User: Which surface of this bacterial acyltransferase does the nanobody cover?

Target sequence: MSFAKGIDIRSPHLVEIGHHVSFGKNFTCEVDVRIGNHVLVSSNVSFIGKDHPFEDPSTTVYEAARLDNSFVEVGSDVLIGFGSIIVGSVRVGDGCIIGAGSVVVQDLPPYTVCAGVPAKPIRPRYRHSSEGELQPESPPERVD

Starting nanobody: EVQLVESGGGLVQAGGSLRLSCVASGISISKRYMAWYRQPPGNERDWVATIGKRYLQQADSVKGRFTVSRDNAKNTLYLQMNSLEPEDTATYYCWDGNDQIWGQGTLVTVSS

Computed backbone of the complex, before any changes:
């Protein structure tokens, strides 16, 4: 596990981080978190909880009670690109690649390149060419 | 042994419809991320749609025209394709994202 300067983790109930996990600068985590193995979290990535409810006409956003804690689960062999934000309770599948500047508001499928606001699948992580099947390099380990 | 077998491809005129099926064996699709990808001639495989236990997303290029669904009792993934356009011409592949297993593909040709 490797930390850069400016990291702030405020998830008092659950923090589980595997081996070979690296965090870039200014990582912020306001939620319960579980991260598998062989994960690269780039700089300026934030895991944030839900803010205040806003659909109740009997109160204002300022006065509404904050929602309960969220839980972010990140698998193994994941890259979270520079400046991405994960919002609320989200599971990021094993082998997922999250493009820079993405906003993740729902689960992401495994072994898929995902990006955007909101983040969506773009393509499979490993390419499959018409000239023959490429065998992707195995991840360092399968993680249970 | 794990297999995914696609069917339902063929030749169709623009504006037409097709339904693709992907029958799985050796795994249960009910709790997995299952997807459709397509490979236009001479190109990479492009994402079409993904369905999971609580997940359903479609590429913007097919939104409103294609619908992914599954029948867990038949262990079968479906892609309903409506308002087909020549740009939808491709080999369509079923994919199990959890184990990275591909089917053999089914060719869809849309003529103008």
């Amino acid at each position: 596990m490797s930390f850069a300067k400016g990291i702030d983790i405020r998830s008092p109930h659950l923090v589980e981080i595997g081996h070979h996990v690296s965090f870039g600068k200014n990582f912020t985590c306001e939620v319960d978190v579980r991260i598998g193995n062989h994960v690269l979290v780039s700089s300026n990535v934030s895991f944030i909880g839900k803010d205040h409810p806003f659909e109740d006409p009997s109160t204002t956003v300022y006065e509404a009670a904050r929602l309960d804690n969220s839980f972010v689960e990140v698998g193994s062999d994941v890259l979270i690109g520079f400046g991405s934000i994960i919002v609320g309770s989200v599971r990021v599948g094993d082998g997922c690649i999250i493009g820079a500047g993405s906003v993740v508001v729902q689960d992401l499928p495994p072994y898929t390149v995902c990006a955007g606001v909101p983040a969506k699948p773009i393509r499979p992580r490993y390419r499959h060419s018409s000239e023959g099947e490429l065998q992707p390099e195995s991840p360092p380990e399968r993680v249970d | 042994e794990v297999q995914l077998v696609e069917s339902g491809g063929g030749l169709v005129q623009a504006g037409g419809s097709l339904r693709l099926s992907c029958v799985a064996s050796g795994i249960s699709i009910s709790k997995r991320y299952m997807a459709w990808y397509r490979q236009p001639p001479g190109n990479e495989r492009d994402w079409v749609a993904t369905i999971g236990k609580r997940y359903l997303q479609q590429a913007d290029s097919v939104k409103g025209r294609f619908t992914v669904s599954r029948d867990n009792a038949k262990n079968t993934l479906y892609l309903q394709m409506n308002s087909l356009e020549p740009e939808d011409t491709a080999t369509y592949y079923c994919w199990d994202g959890n184990d990275q297993i591909w089917g053999q593909g089914t060719l869809v040709t849309v003529s103008s």

Reply: It covers two neighbouring stretches of the target, Gln106 to Tyr111 and Lys120 to His128, where prolines and tyrosines lie among charged residues. Numbering runs sequentially along each chain, with no antibody scheme. All structures and binding effects here are computed, not measured.

User: What happens with the binder mutations Tyr33 to Trp, Gln57 to Tyr and Trp95 to Tyr?

Reply: This mutant ranks about level with the start, which stays. In CDR1, Trp33 keeps target Pro109 and Pro110 and adds Asp107 and Leu108. In CDR2, Tyr57 trades a hydrogen bond with target Gln106 for one to the Asp107 backbone, and lies against Lys120 and Pro121. In CDR3, position 95 moves from target Tyr111 to Pro124. The binder shifts and its Tyr55 loses two proline contacts, so gains and losses may cancel.

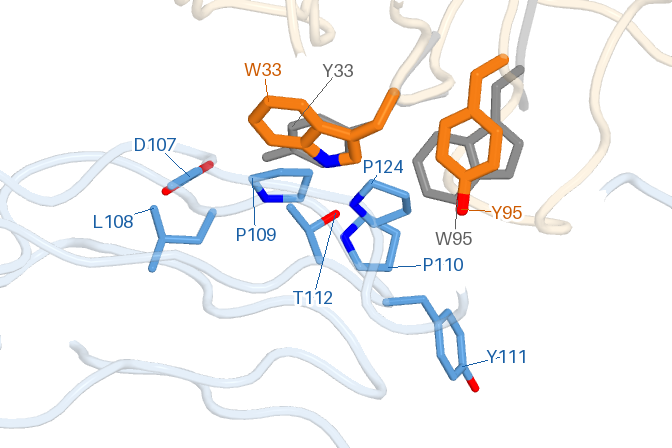
Tyr33 to Trp and Trp95 to Tyr near target Asp107 to Thr112 and Pro124, with old side chains gray, new ones orange and target residues blue. Throughout, dashed lines are the polar contacts of just the one model drawn; the description keeps to bonds found in a majority of the models.

User: And Trp95 to Ala with Gln100 to Met?

Reply: The mutant underperforms badly in silico and cannot be placed reliably. Both original CDR3 residues rest on target Tyr111, and Gln100 also on Tyr126. Removing the large indole may leave a gap, though neither mutation is tested alone.

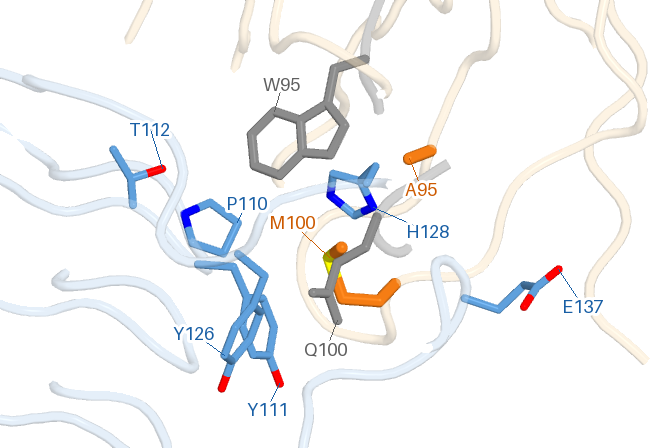
Trp95 to Ala and Gln100 to Met near target Tyr111 and Tyr126.

User: What about Tyr33 to Trp, Tyr55 to Thr and Asp99 to Asn?

Reply: This one ranks better and becomes the best design so far. Trp33 again spans target Asp107 to Pro110, its broad ring suiting the nonpolar proline surfaces. The smaller Thr55 keeps only Gln106 of the tyrosine's partners, while binder Arg54 now meets target Asp107. Position 99 has no lasting contact either way. The credit belongs to the set.

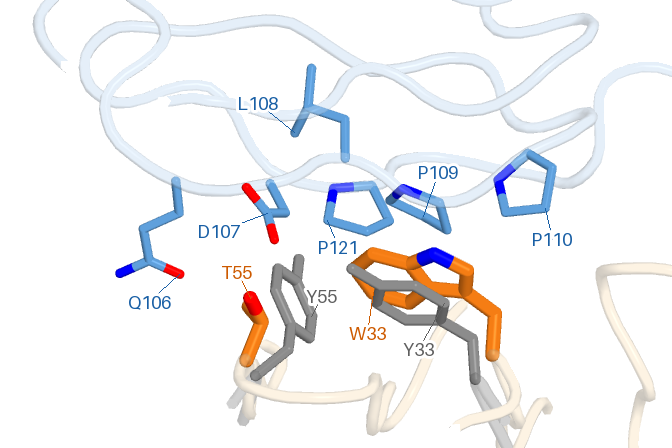
Tyr33 to Trp and Tyr55 to Thr beside target Gln106 to Pro110 and Pro121.

User: On top of that, Gln57 to Met, Gln58 to Tyr, Gly97 to Ser and Gln100 to Arg?

Reply: The mutant outperforms its parent in silico, so all four carry forward. Met57 settles against target Gln106 and Pro121, which the glutamine only grazes in the parent, and Ser97 firms up a faint contact with Pro110. Tyr58 brushes target Lys120, and Arg100 keeps Tyr111 and Tyr126. As the binder shifts, its Trp95 moves from target Tyr111 to Pro124, and its Arg45 and Arg54 lose a hydrogen bond to His128 and packing with Asp107, respectively. Closer contact with the prolines plausibly outweighs those losses.

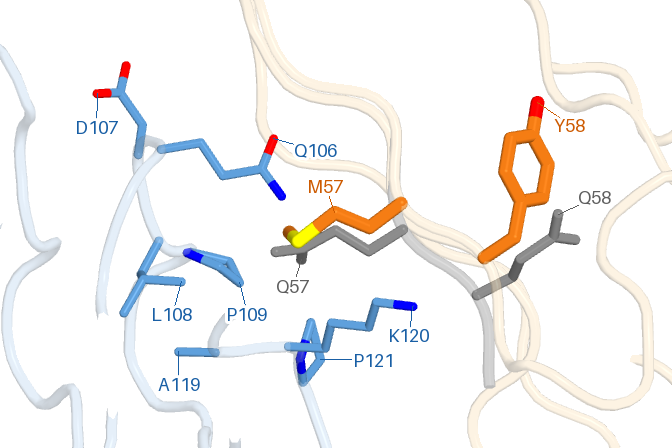
Gln57 to Met and Gln58 to Tyr near target Gln106, Lys120 and Pro121.

User: How do Thr50 to Glu and Asn98 to Leu fare?

Reply: They leave the ranking essentially unchanged and are not kept. Both longer side chains turn light touches into packing, Glu50 in CDR2 with target Pro109 and Pro121, and Leu98 in CDR3 with Pro110 and Tyr111. Two hydrogen bonds appear, but binder Ser97 and Arg100 lose some packing, perhaps offsetting the gains.

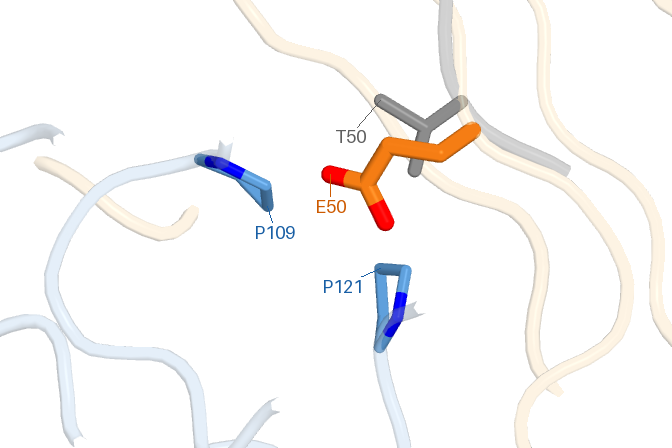
Thr50 to Glu beside target Pro109 and Pro121.

User: Suppose three positions revert: Trp33 to Tyr, Met57 to Gln and Tyr58 to Gln?

Reply: That ranks far worse than the best design so far. Tyr33 no longer reaches target Asp107, and Gln58 only skims Lys120, as the tyrosine does. Gln57 swaps packing for hydrogen bonds to target Gln106 and the Ala119 backbone. These may be poor compensation, since polar groups must give up water to pair.

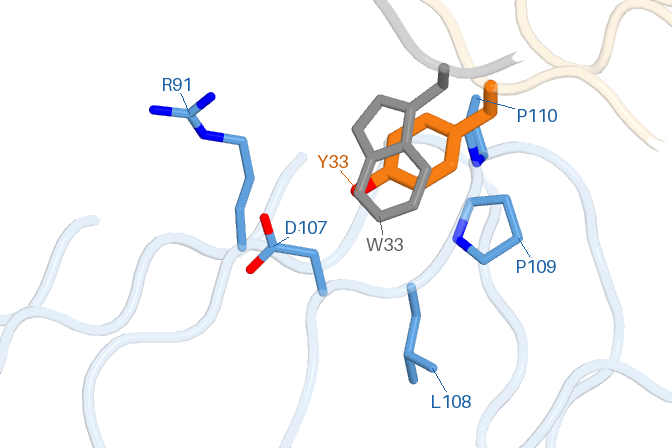
Trp33 to Tyr beside target Asp107 to Pro110.

User: What do Trp33 to Arg, Thr55 to Arg and Arg100 to Leu do?

Reply: The mutant ranks much worse, with no dependable binding position. It alters the residues covering target Asp107 to Pro110, Gln106, and the tyrosine pair all at once. A flexible, charged arginine is probably a poor substitute for the ring at 33.

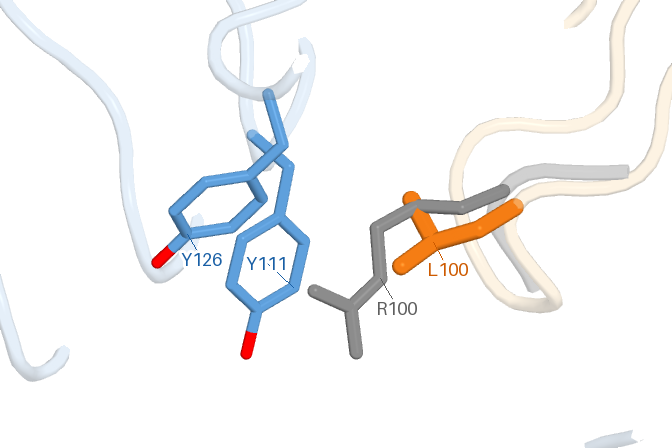
Arg100 to Leu near target Tyr111 and Tyr126, with the mutant laid onto the earlier design's pose.

User: And Leu56 to Tyr, Tyr58 to Arg and Ser97 to Arg?

Reply: In silico, they underperform by a wide margin, and the complex is uncertain. Binder Leu56 only grazes target Gln106, so its role is unclear. Arg58 could repel target Lys120, and Arg97 may be too bulky for serine's place against Pro110.

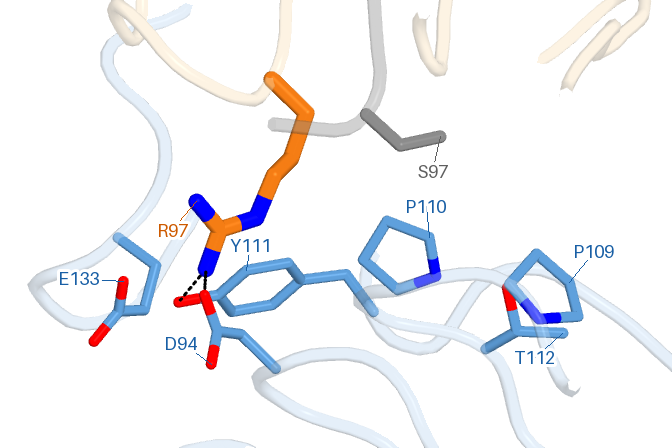
Ser97 to Arg near target Pro109, Pro110 and Tyr111.

User: What about Met34 to Leu, Met57 to Gln and Ser97 to Ala?

Reply: This mutant roughly ties with the best design so far, which stays. Position 34 in CDR1 has no steady target contact, and Ala97 rests on target Pro110 as serine does. Gln57 exchanges packing for a hydrogen bond to the target's Ala119 backbone, so methionine appears dispensable in this setting.

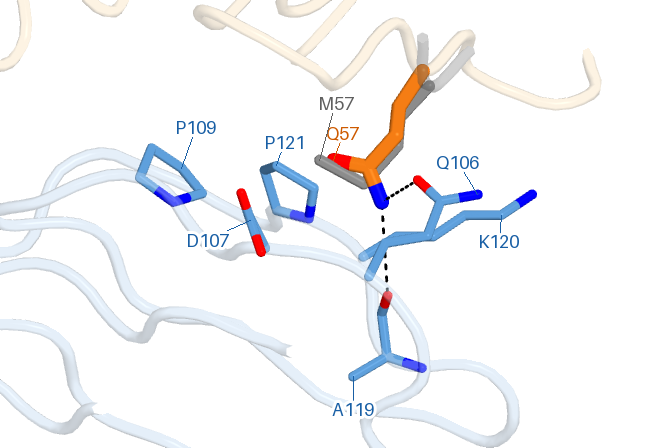
Met57 to Gln near target Gln106, Ala119 and Pro121.

User: And just Trp33 to Tyr with Tyr58 to Gln?

Reply: The pair ranks worse. Tyr33 again loses target Asp107, although the backbone of Gln58 hydrogen bonds to Lys120. At least one of the original aromatics seems to matter. The drop is smaller than when Met57 also reverts, suggesting that methionine helps when these two are missing.

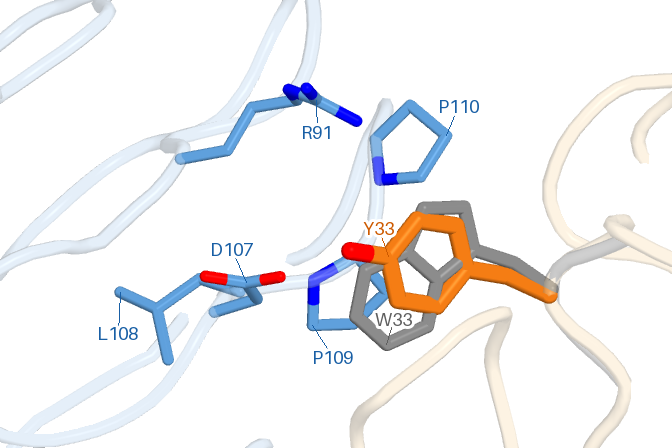
Trp33 to Tyr beside target Asp107 to Pro110, with the old binder laid onto the new pose.

User: How about Trp33 to Phe, Trp95 to Arg and Asn98 to Val?

Reply: The mutant underperforms in silico. It is modelled on another patch: Phe33 leaves target Asp107 to Pro110 for Ile17, Val21 and Phe23, Arg95 leaves Pro124 for a salt bridge with Glu16, and Val98 meets Gly18 and His19. The move may reflect a weakened hold on the original site.

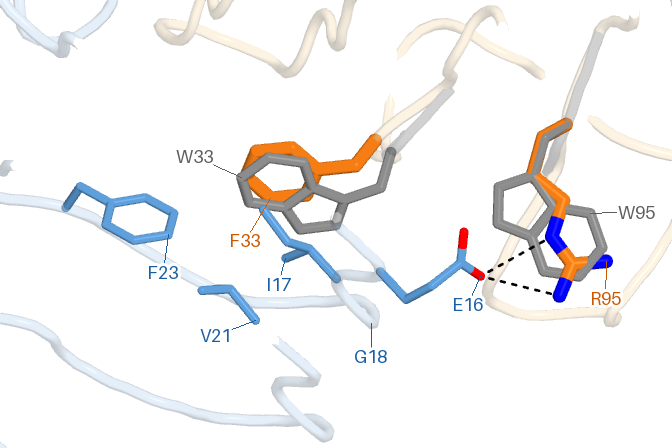
Trp33 to Phe and Trp95 to Arg near target Glu16, Ile17, Val21 and Phe23, with the old binder laid onto the new pose.

User: Then Trp95 to Arg with Asn98 to Ser?

Reply: The ranking hardly moves, so neither is kept. Arg95 retains target Pro124 and adds hydrogen bonds to Thr112 and the Tyr111 backbone, plus a salt bridge with Glu133. Ser98 stays at the fringe. Since arginine is tolerated here, the previous mutant's drop more likely involves Phe33 or Val98.

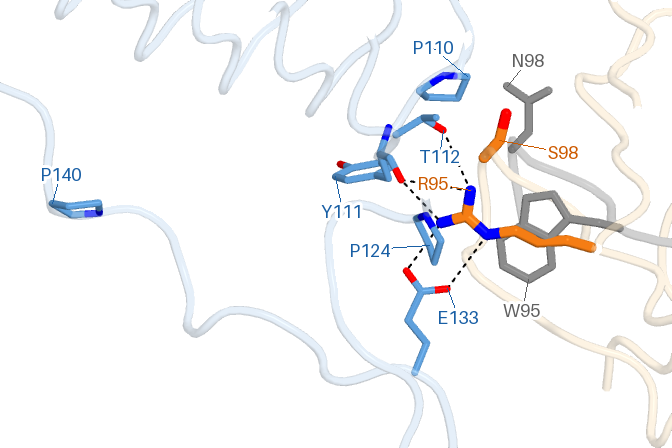
Trp95 to Arg and Asn98 to Ser near target Tyr111, Thr112, Pro124 and Glu133.

User: What follows from Thr50 to Val, Thr55 to Ala, Leu56 to Phe and Arg100 to Leu?

Reply: A far worse ranking, and no trustworthy placement. The three original CDR2 residues touch target Gln106, Pro109 and Pro121, mostly lightly. Leu100 lacks arginine's reach and flat charged group, which suit target Tyr111 and Tyr126, but any of the four could contribute.

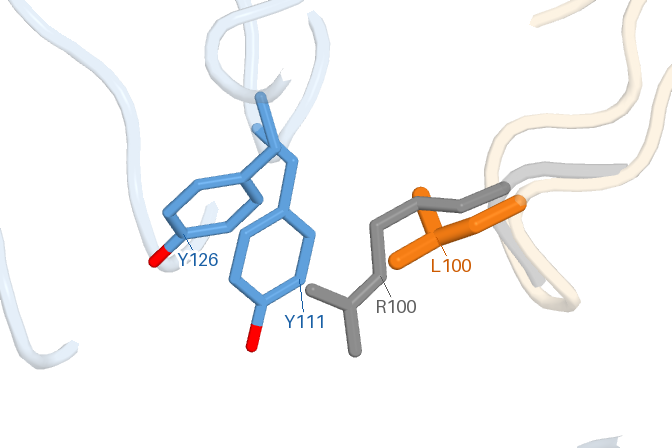
Arg100 to Leu near target Tyr111 and Tyr126, with the mutant laid onto the earlier design's pose.

User: And Trp33 to Lys with Arg54 to His?

Reply: These underperform heavily in silico, leaving the binder's position unresolved. Lysine removes the ring over the target's prolines. In the parent, Arg54 of CDR2 sits near the like-charged target Arg91 but forms a salt bridge with Asp107 and a hydrogen bond to the Ser89 backbone. The shorter, mostly neutral histidine probably cannot keep both.

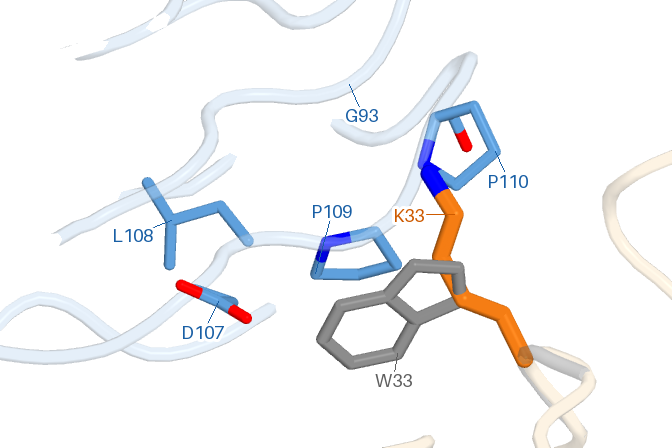
Trp33 to Lys near target Asp107 to Pro110, with the mutant laid onto the earlier design's pose.

User: What about Thr50 to Lys, Leu56 to Tyr, Trp95 to Arg and Arg100 to Tyr?

Reply: This mutant ranks much worse and yields no reliable complex. Arg95 is tolerated elsewhere, which points toward the others. Lys50 would put a charge by target Pro109 and Pro121, Tyr100 changes what meets the target's tyrosines, and an aromatic at 56 again accompanies a steep drop.

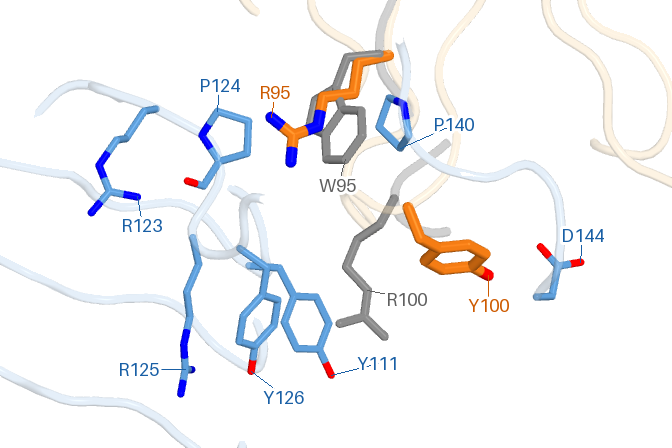
Arg100 to Tyr and Trp95 to Arg near target Tyr111, Pro124 and Tyr126, with the mutant laid onto the earlier design's pose.

User: And Arg32 to Glu with Leu56 to Val?

Reply: The mutant ranks better, and both mutations are kept. Position 32 in CDR1 has no steady target contact before or after, and Val56 grazes target Gln106 as leucine does. The binder shifts, and its Tyr58 gains a backbone hydrogen bond to target Lys120. The mutated residues' own contacts do not explain the gain.

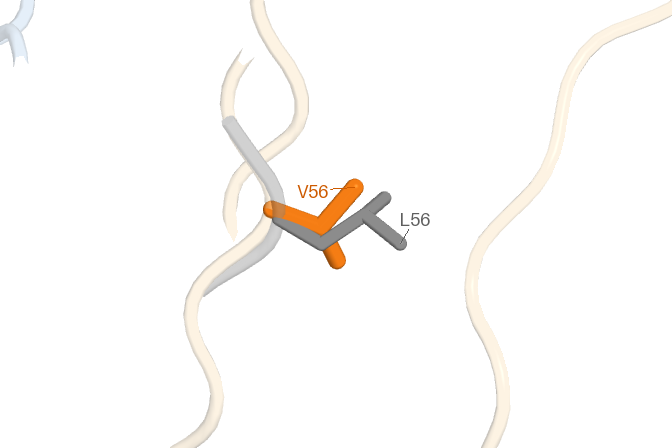
Leu56 to Val, with no target residue close enough to be drawn.

User: Which design is best overall?

Reply: That last mutant, which far outperforms the start in silico and has a confidently predicted interface. It carries Glu32, Trp33, Thr55, Val56, Met57, Tyr58, Ser97, Asn99 and Arg100.

Final nanobody: EVQLVESGGGLVQAGGSLRLSCVASGISISKEWMAWYRQPPGNERDWVATIGKRTVMYADSVKGRFTVSRDNAKNTLYLQMNSLEPEDTATYYCWDSNNRIWGQGTLVTVSS

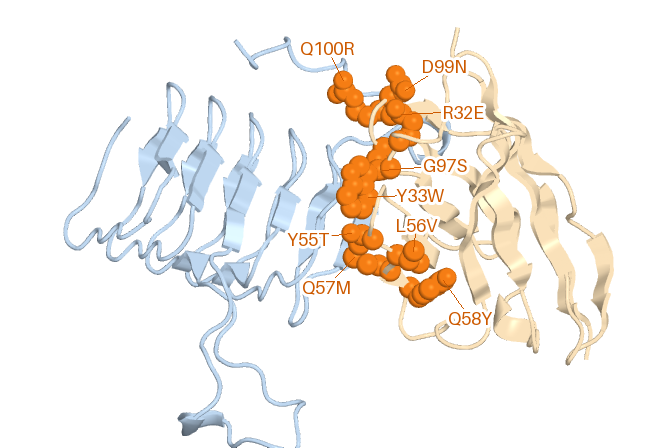
The whole final complex, with the target pale blue, the binder pale orange and side chains that differ from the start as orange spheres.

User: What does this target want from a binder?

Reply: The predictions favor broad side chains over its prolines, with charge pairs nearby. Binder Trp33 covers target Asp107 to Pro110, and every mutant replacing it ranks worse, though always alongside other mutations. Met57 lies on target Gln106 and Pro121, Tyr58 bonds to Lys120 through its backbone, and small residues fit at 55 against Gln106 and at 97 against Pro110. Position 95 takes a large residue, Trp or Arg, on target Pro124, while Arg100 suits Tyr111 and Tyr126.

In the framework, binder Tyr37, Trp47 and Trp102 cover target Lys120, Pro121, Arg123 and Pro124. Binder Arg54 and Asp60 form salt bridges with target Asp107 and Lys120, respectively.

With the caveat that all come from combined mutations, the predictions argue against positive charge at 33, aromatics at 56, arginine at 58 or 97, alanine at 95, and replacing Arg54 or Arg100.